The target was a non-histone chromosomal MC1 family protein: MVREDGKRNFALREEDGSEPSEFSGNMPRQAALKAARTLEPAPSEEEAERTTIRLREKGTEKVHEYEGWAWNDDAPEVDEADDEFWLNDLESITKANVSKQGIEYLDEE

The starting binder was a nanobody, numbered sequentially along its chain: QLQLVESGGGLVQAGGSMRLSCAASRNIISDLMGWHRQAPGKQRELVAKIEGTRTDEADSVKGRFTISRDNTKNTVYLQMNSLKVEDTAVYYCAALDLDTLVSYWGQGTQVTVSS

Modelled complex:
């Protein structure tokens, strides 16, 4: 289901069929990245474990499947005059990546 | 776009407690959320931050202030205990979008601690 601002809502689908969380994005990958950022980050990308992320597009039976992983990385340095100045006070930030695995459709009956 | 609205500020006696709330216009589970404050004549400073389940509070408030989040309400809280006069400031909620690295700021809420 597409929101008024053009963004789409996705329910994070667990193995037991529960949907505890929602994520939004213009595309399913954006929502998957948001979901991946909730994973426990590894010390580096190379050490990060891949986790299956299943996102049901709300209002449909369509489930987008991704592998996601997260890691701690250096925070970028920014100009002190920028609104993002507080980044300079961070030692690290969580980064994430995802890999599309496919699409499945759920049975409704 | 992300909108943040702070509430809960006001006047409190030293030694008292207060809880600030920051309501977000969208899900914030994947954002780095922070509380900042700016006292008169001073620069704005980070007071507490939360990323996922990880929290951190500035040394000047550690043990007295606690940041927390309720993802079902898209709300971040700052519980302030054992308040001191030097905690008097405008408190701002901020979010950092970890995809774009753009920051969003609320309008601020005044906290005044009287002796």
């Amino acid at each position: 289901m597409v929101r008024e601002d053009g963004k789409r809502n996705f329910a994070l689908r667990e193995e037991d069929g529960s949907e505890p969380s929602e994520f939004s994005g213009n595309m399913p990958r954006q929502a998957a990245l948001k979901a991946a950022r909730t994973l426990e980050p590894a010390p580096s990308e190379e050490e990060a474990e891949r986790t299956t992320i299943r996102l049901r597009e709300k209002g449909t039976e369509k489930v987008h499947e991704y592998e996601g992983w997260a890691w701690n990385d250096d925070a970028p340095e920014v100009d002190e005059a920028d609104d993002e100045f507080w980044l300079n006070d961070l030692e690290s930030i969580t980064k994430a990546n995802v890999s599309k695995q496919g699409i499945e459709y759920l049975d409704e009956e | 776009q992300l909108q943040l609205v702070e509430s809960g500020g006001g006047l409190v006696q030293a030694g008292g407690s207060m809880r600030l709330s920051c309501a977000a216009s969208r899900n914030i589970i994947s954002d780095l959320m922070g509380w900042h404050r700016q006292a008169p004549g001073k620069q704005r400073e980070l007071v507490a931050k939360i990323e996922g389940t990880r929290t951190d509070e500035a040394d000047s408030v550690k043990g007295r202030f606690t940041i927390s989040r309720d993802n079902t309400k898209n709300t971040v809280y700052l519980q302030m205990n054992s308040l001191k006069v030097e905690d008097t400031a405008v408190y701002y909620c901020a979010a950092l979008d970890l995809d774009t690295l753009v920051s969003y700021w609320g309008q601020g809420t005044q906290v005044t601690v009287s002796s």

All structures and binding outcomes were predictions drawn from modelled interfaces, not measurements.

The first design combined G34Y and S103D. Binder G34 had only grazed target W86, while binder S103 lay against target E84 and hydrogen-bonded to both E84 and W86. The variant was predicted to bind far worse than the starting design and was set aside. It could not be placed reliably on the target, so the cause was unclear, although crowding at W86 and repulsion from E84 were both plausible.

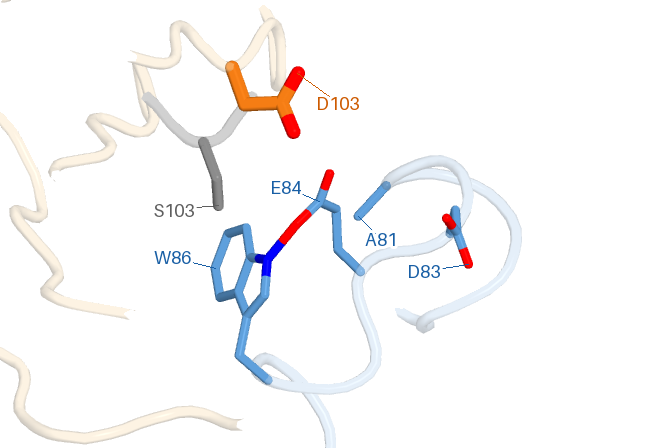
S103D beside target D83, E84 and W86, with the old side chain gray, the new one orange and target residues blue. The close-ups each come from a single predicted structure, whose polar contacts are dashed; the text goes by what most predictions agree on, which may be fewer bonds.

S30D and S103Q changed the binder serine resting on target K34 and the one bonded to target E84 and W86. Carrying both, the binder was expected to bind much worse than the starting design, which was retained. No dependable binding geometry emerged, even though an aspartate near a lysine might have seemed complementary.

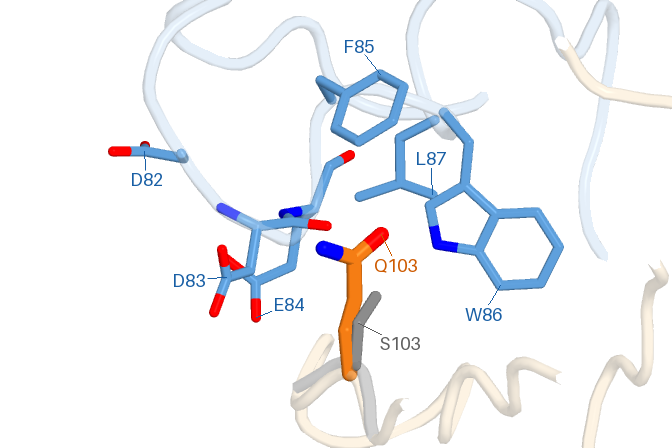
S103Q, laid onto the earlier design's pose, near target E84, F85 and W86.

E51D shortened a CDR2 residue that had hydrogen-bonded to target T94, and D99W replaced a CDR3 aspartate salt-bridged to target R37. For this binder, the pair was predicted to help binding, and it became the best design so far. D51 kept the bonds to T94 and took over the salt bridge, while W99 lay against target helix residues Q30 and L33. Adding a broad nonpolar contact while keeping R37 paired probably outweighed the loss of hydrogen bonds to target D83 and E84.

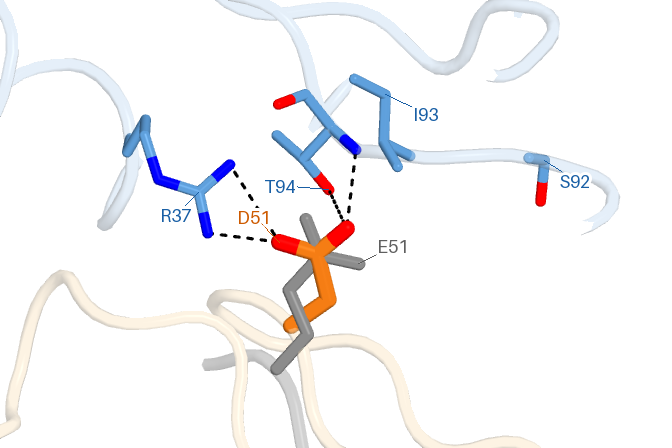
E51D among target R37, S92, I93 and T94.

A95L and L96F enlarged adjacent CDR3 residues, of which A95 had skimmed target W86 and L96 had contacted target W86 and L87. The variant was predicted to bind about as well as the best design so far and was not kept. L95 remained marginal to the interface, and F96 added target E84 to the leucine's partners. The extra bulk appeared to be tolerated without net benefit.

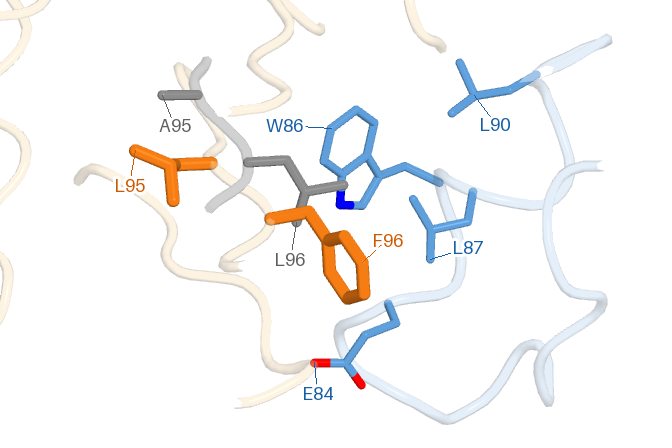
L96F and A95L near target E84, W86, L87 and L90.

D31Y and L32V altered CDR1, where D31 had brushed target R37 and L32 had rested against target W86, L90 and I93. With these mutations, the binder was expected to bind better than the best design so far, and both were carried forward. Y31 made no lasting contact, V32 retained only W86, and binder W99 gained target K34. The smaller valine may have let the loops settle more favorably, but the contacts did not clearly explain the gain.

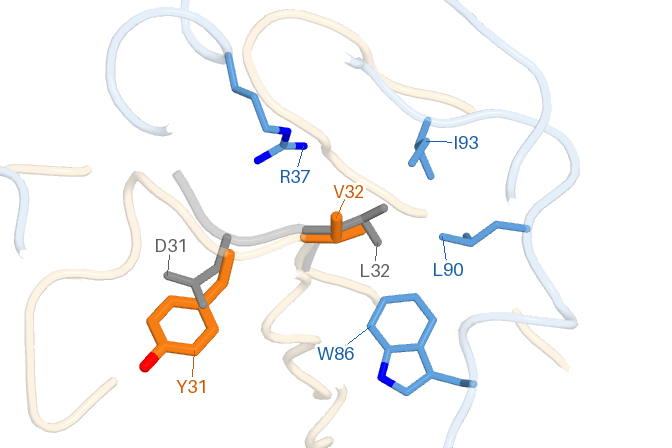
L32V and D31Y with target R37, W86, L90 and I93.

T100W and L101F introduced aromatic rings into CDR3, where T100 had no regular partner and L101 had leaned on target F85. The pair was predicted to hinder binding relative to the best design so far and was dropped. W100 also found no partner, and F101 moved to target P76 and L87. Binder L96 lost F85 as well, and the binder A95 backbone lost a hydrogen bond to target W86, suggesting a disturbed fit around these two target aromatics.

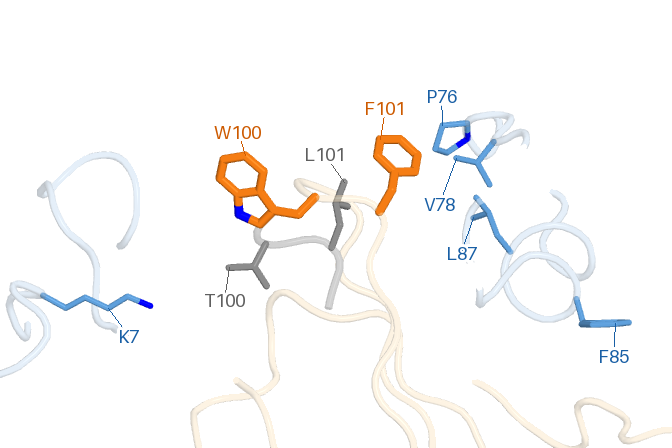
L101F and T100W near target P76, F85 and L87.

I29V trimmed a CDR1 residue touching target F23 and T38, while K49I replaced a CDR2 lysine that contacted target L90 and hydrogen-bonded to the target S92 backbone. The variant was predicted to bind far worse than the best design so far and was discarded. V29 no longer reached T38, I49 kept L90 without the hydrogen bond, and binder R54 left target P41 and N72. Either mutation could have contributed to this thinner interface.

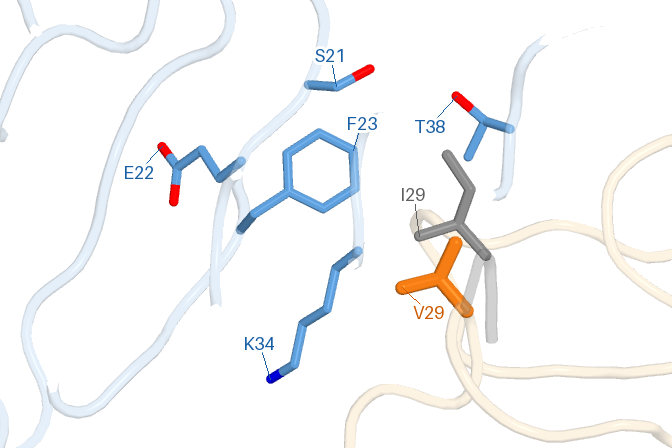
I29V beside target F23, K34 and T38.

M33L and T53N were tested together. Binder M33 had little contact with target W86, and binder T53 had hydrogen-bonded to target E40. Carrying them, the binder was expected to bind worse than the best design so far, and neither was adopted. Both new residues reproduced the old contacts, so local chemistry did not explain the result. The cost may have been indirect, since binder A95 and W105 lost hydrogen bonds to target W86 and E84, respectively.

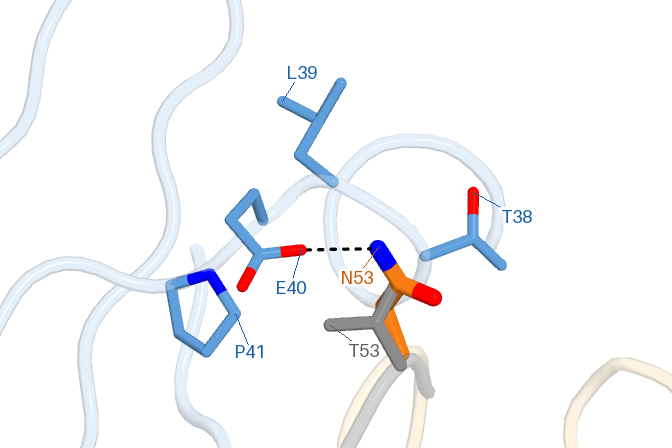
T53N next to target T38, L39, E40 and P41.

V32I and D51E each added one carbon to the binder. V32 had touched target W86, and D51 had formed a salt bridge with target R37 and a hydrogen bond with the target T94 backbone. The combination was predicted to hinder binding severely, leaving the best design so far unchanged. I32 still met W86, and E51 contacted target I93 and T94 but lost the salt bridge. Glutamate had also lacked that bridge in the starting design, suggesting that the shorter aspartate positioned its charge better.

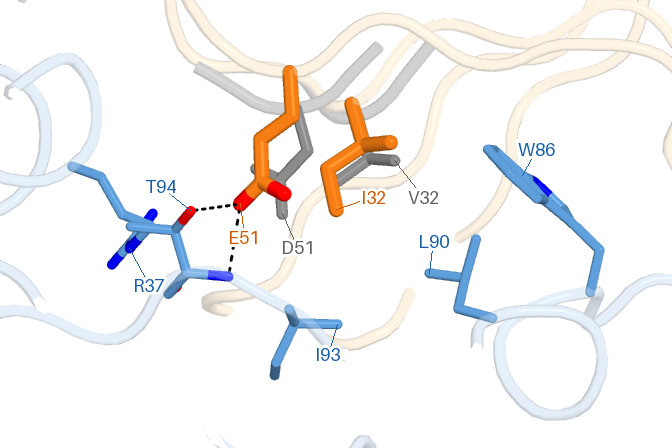
D51E and V32I among target R37, W86, I93 and T94.

W99D and L101F replaced the binder tryptophan lying on target L33 and K34 and the leucine lying on target F85. The variant was predicted to bind much worse than the best design so far and was not retained. D99 scarcely reached K34, and F101 again shifted to target P76 and L87. The drop exceeded that of the earlier design containing L101F, hinting that uncovering the target helix added to the cost.

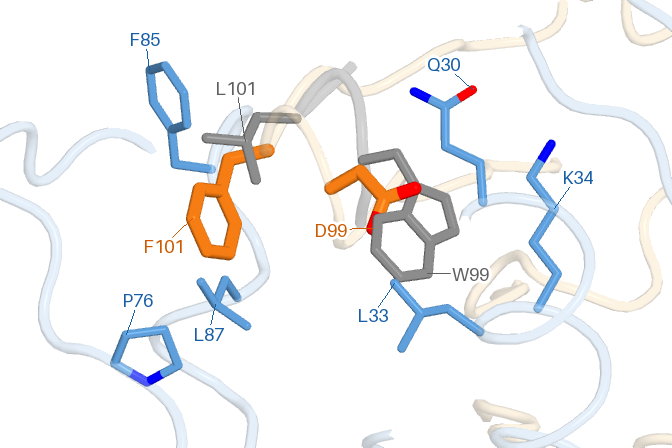
W99D and L101F with target L33, K34, P76, F85 and L87.

K49V and L101H changed the binder lysine that met target L90 and the S92 backbone, and the leucine that met target F85. With this pair, the binder was expected to bind better than the best design so far and took its place. V49 gave up the hydrogen bond to S92 but contacted both W86 and L90 of the target, while H101 stayed on F85. A compact nonpolar residue at position 49 probably suited this hydrophobic patch, though its effect was not separated from that of the histidine.

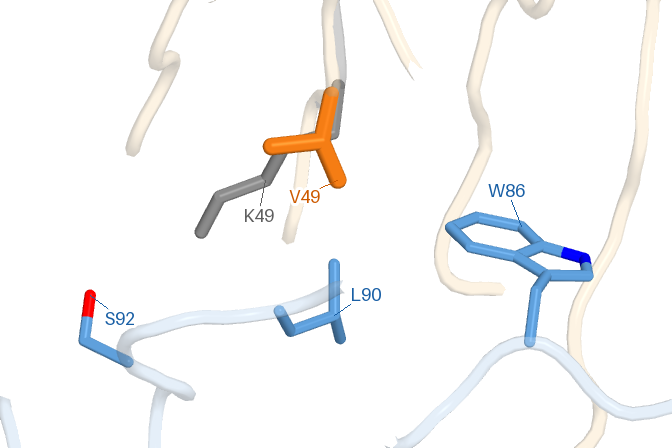
K49V beside target W86, L90 and S92.

T53E and W99Y altered the binder threonine bonded to target E40 and the tryptophan that now spanned target Q30, L33, K34 and R37. Relative to the best design so far, they were predicted to hinder binding greatly and were discarded. The model gave no trustworthy placement. Repulsion between E53 and E40, or poorer coverage of the helix by the smaller ring, remained conjecture.

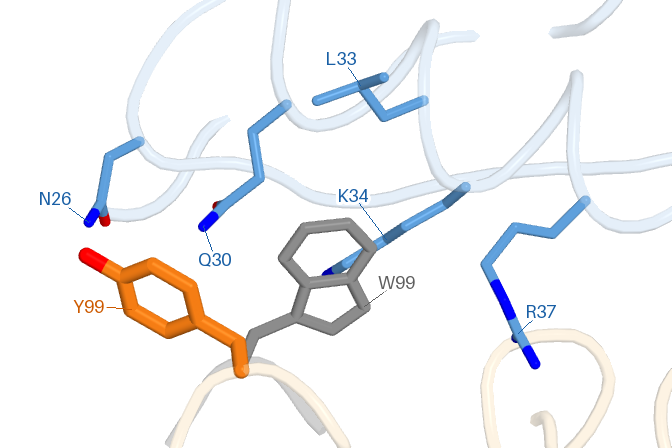
W99Y, laid onto the earlier design's pose, near target Q30, L33, K34 and R37.

W99D and H101L restored two starting residues in CDR3, where W99 had covered target Q30, L33, K34 and R37 and H101 had touched target F85. The variant was predicted to bind far worse than the best design so far, so neither reversion was kept. L101 preserved the F85 contact. D99 regained its salt bridge with R37, but binder D51 lost its own. The design apparently exchanged one salt bridge for another while surrendering the tryptophan's packing.

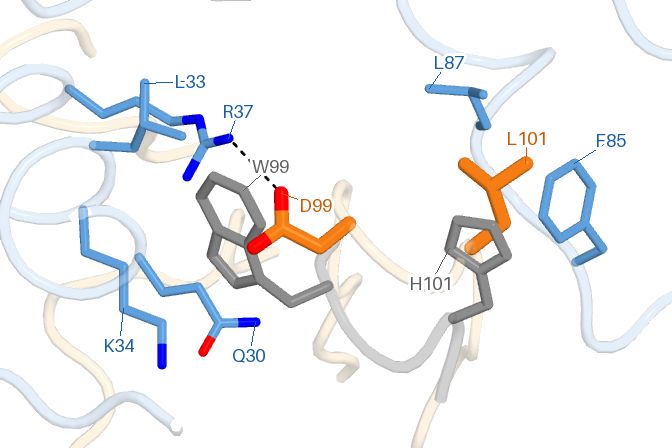
W99D and H101L with target Q30, L33, K34, R37 and F85.

V32W and G34Y placed aromatics at two binder positions near target W86, which V32 had contacted and G34 had just brushed. Carrying them, the binder was expected to bind much worse than the best design so far and was set aside. No reliable complex was obtained. Both designs containing G34Y ended this way, consistent with W86 needing the room left by glycine, although each carried a second mutation.

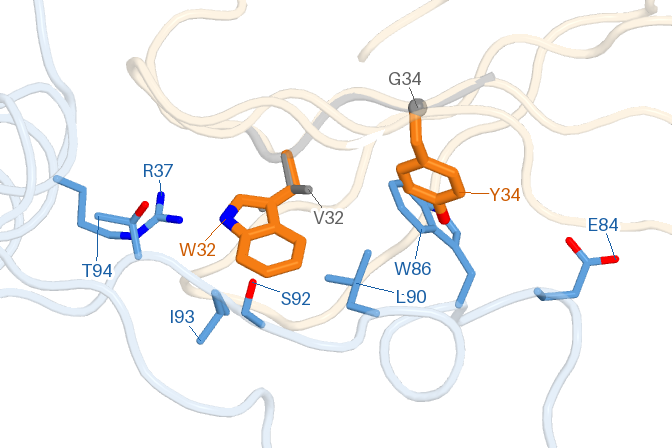
V32W and G34Y, laid onto the earlier design's pose, near target W86, L90 and I93.

D51T and H101Y replaced the binder aspartate linked to target R37 and T94 and the histidine resting on target F85. The pair was predicted to hinder binding strongly, and the best design so far stood. The position of the binder was too uncertain to assign new contacts. Threonine could not have supplied a charge for R37, and tyrosine may have fitted poorly at a position where phenylalanine had also accompanied losses.

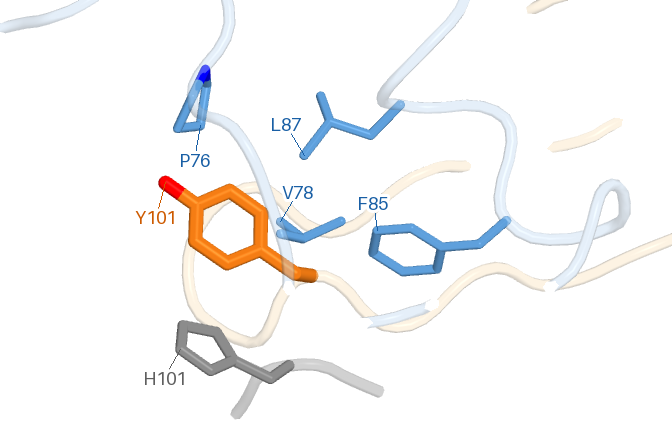
H101Y near target P76, V78, F85 and L87.

L98I and S103D modified CDR3. L98 had lightly touched target R37, L87 and I93, while S103 had hydrogen-bonded to the target E84 backbone and contacted target F85. The variant was predicted to bind far worse than the best design so far and was dropped. I98 stayed peripheral, and D103 lay against target F85 and W86, but neither it nor binder W105 bonded to the E84 backbone. All three designs replacing S103 fared badly, suggesting that a small hydroxyl side chain suited this acidic stretch.

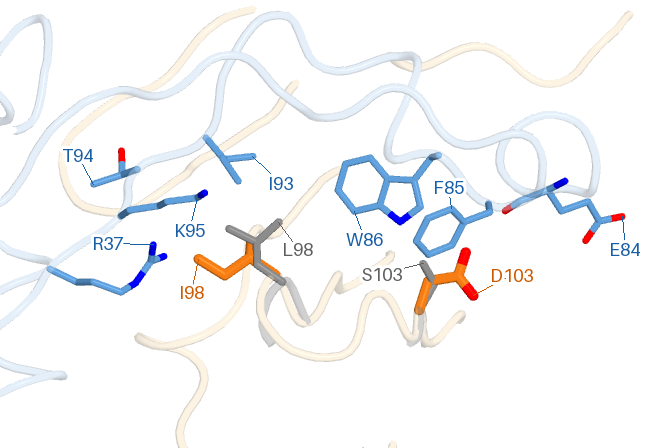
S103D and L98I, with the old binder laid onto the new pose, near target R37, E84, F85, W86 and I93.

T53K and W99Q exchanged the binder's hydrogen-bond partner for target E40 and its ring over target Q30, L33, K34 and R37. With both, the binder was expected to bind worse than the best design so far and was not carried forward. K53 lay along target T38, E40 and P41 without forming a salt bridge, and Q99 held no persistent contact. Binder I29 shifted from target F23 toward K34 and R37, perhaps compensating only partly for the missing ring.

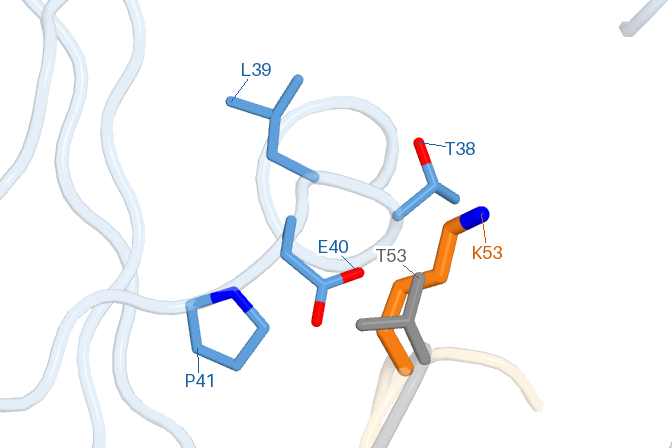
T53K beside target T38, L39, E40 and P41.

T53G and W99D removed the binder side chain bonded to target E40 and replaced the tryptophan on the target helix. Compared with the best design so far, they were predicted to hinder binding severely and were discarded. G53 only grazed target R37, T38 and L39, D99 had no stable partner, and binder N27 lost its hydrogen bond to the target E22 backbone. Losses at both mutated sites probably contributed.

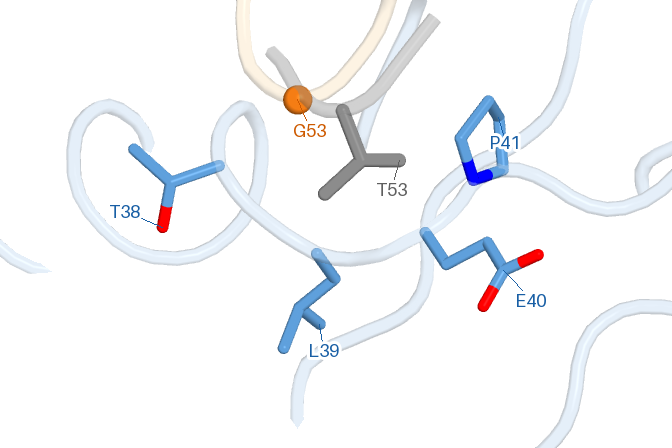
T53G near target T38, L39, E40 and P41.

The best design overall carried D31Y, L32V, K49V, E51D, D99W and L101H. It was predicted to bind far better than the starting design, with moderate confidence in the modelled interface.

Its sequence was: QLQLVESGGGLVQAGGSMRLSCAASRNIISYVMGWHRQAPGKQRELVAVIDGTRTDEADSVKGRFTISRDNTKNTVYLQMNSLKVEDTAVYYCAALDLWTHVSYWGQGTQVTVSS

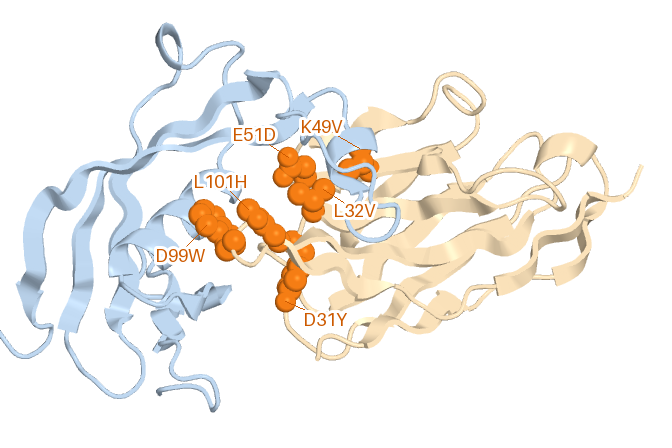
The final complex, with the target pale blue, the binder pale orange and side chains that differ from the start as orange spheres.

The predictions favored a binder that engaged two target surfaces, although mutations were always paired and individual preferences remained inferences. On the target helix spanning Q30 to T38, they favored tryptophan at binder position 99 for broad packing and aspartate at 51 to pair with target R37 while bonding to the target T94 backbone. Binder I29 against target F23 and T38, S30 against target K34, and the T53 hydrogen bond to target E40 completed that side.

Around target F85, W86, L87 and L90, they favored compact valines at binder positions 32 and 49 and glycine at 34, with binder H36, L46, A94, L96 and W105 surrounding W86. Histidine at 101 and serine at 103 suited the edge formed by target E84 and F85, and position 96 tolerated either leucine or phenylalanine. The predictions disfavored designs that replaced W99, D51, T53 or S103, shortened I29, enlarged V32 or G34, or placed phenylalanine or tyrosine at binder position 101.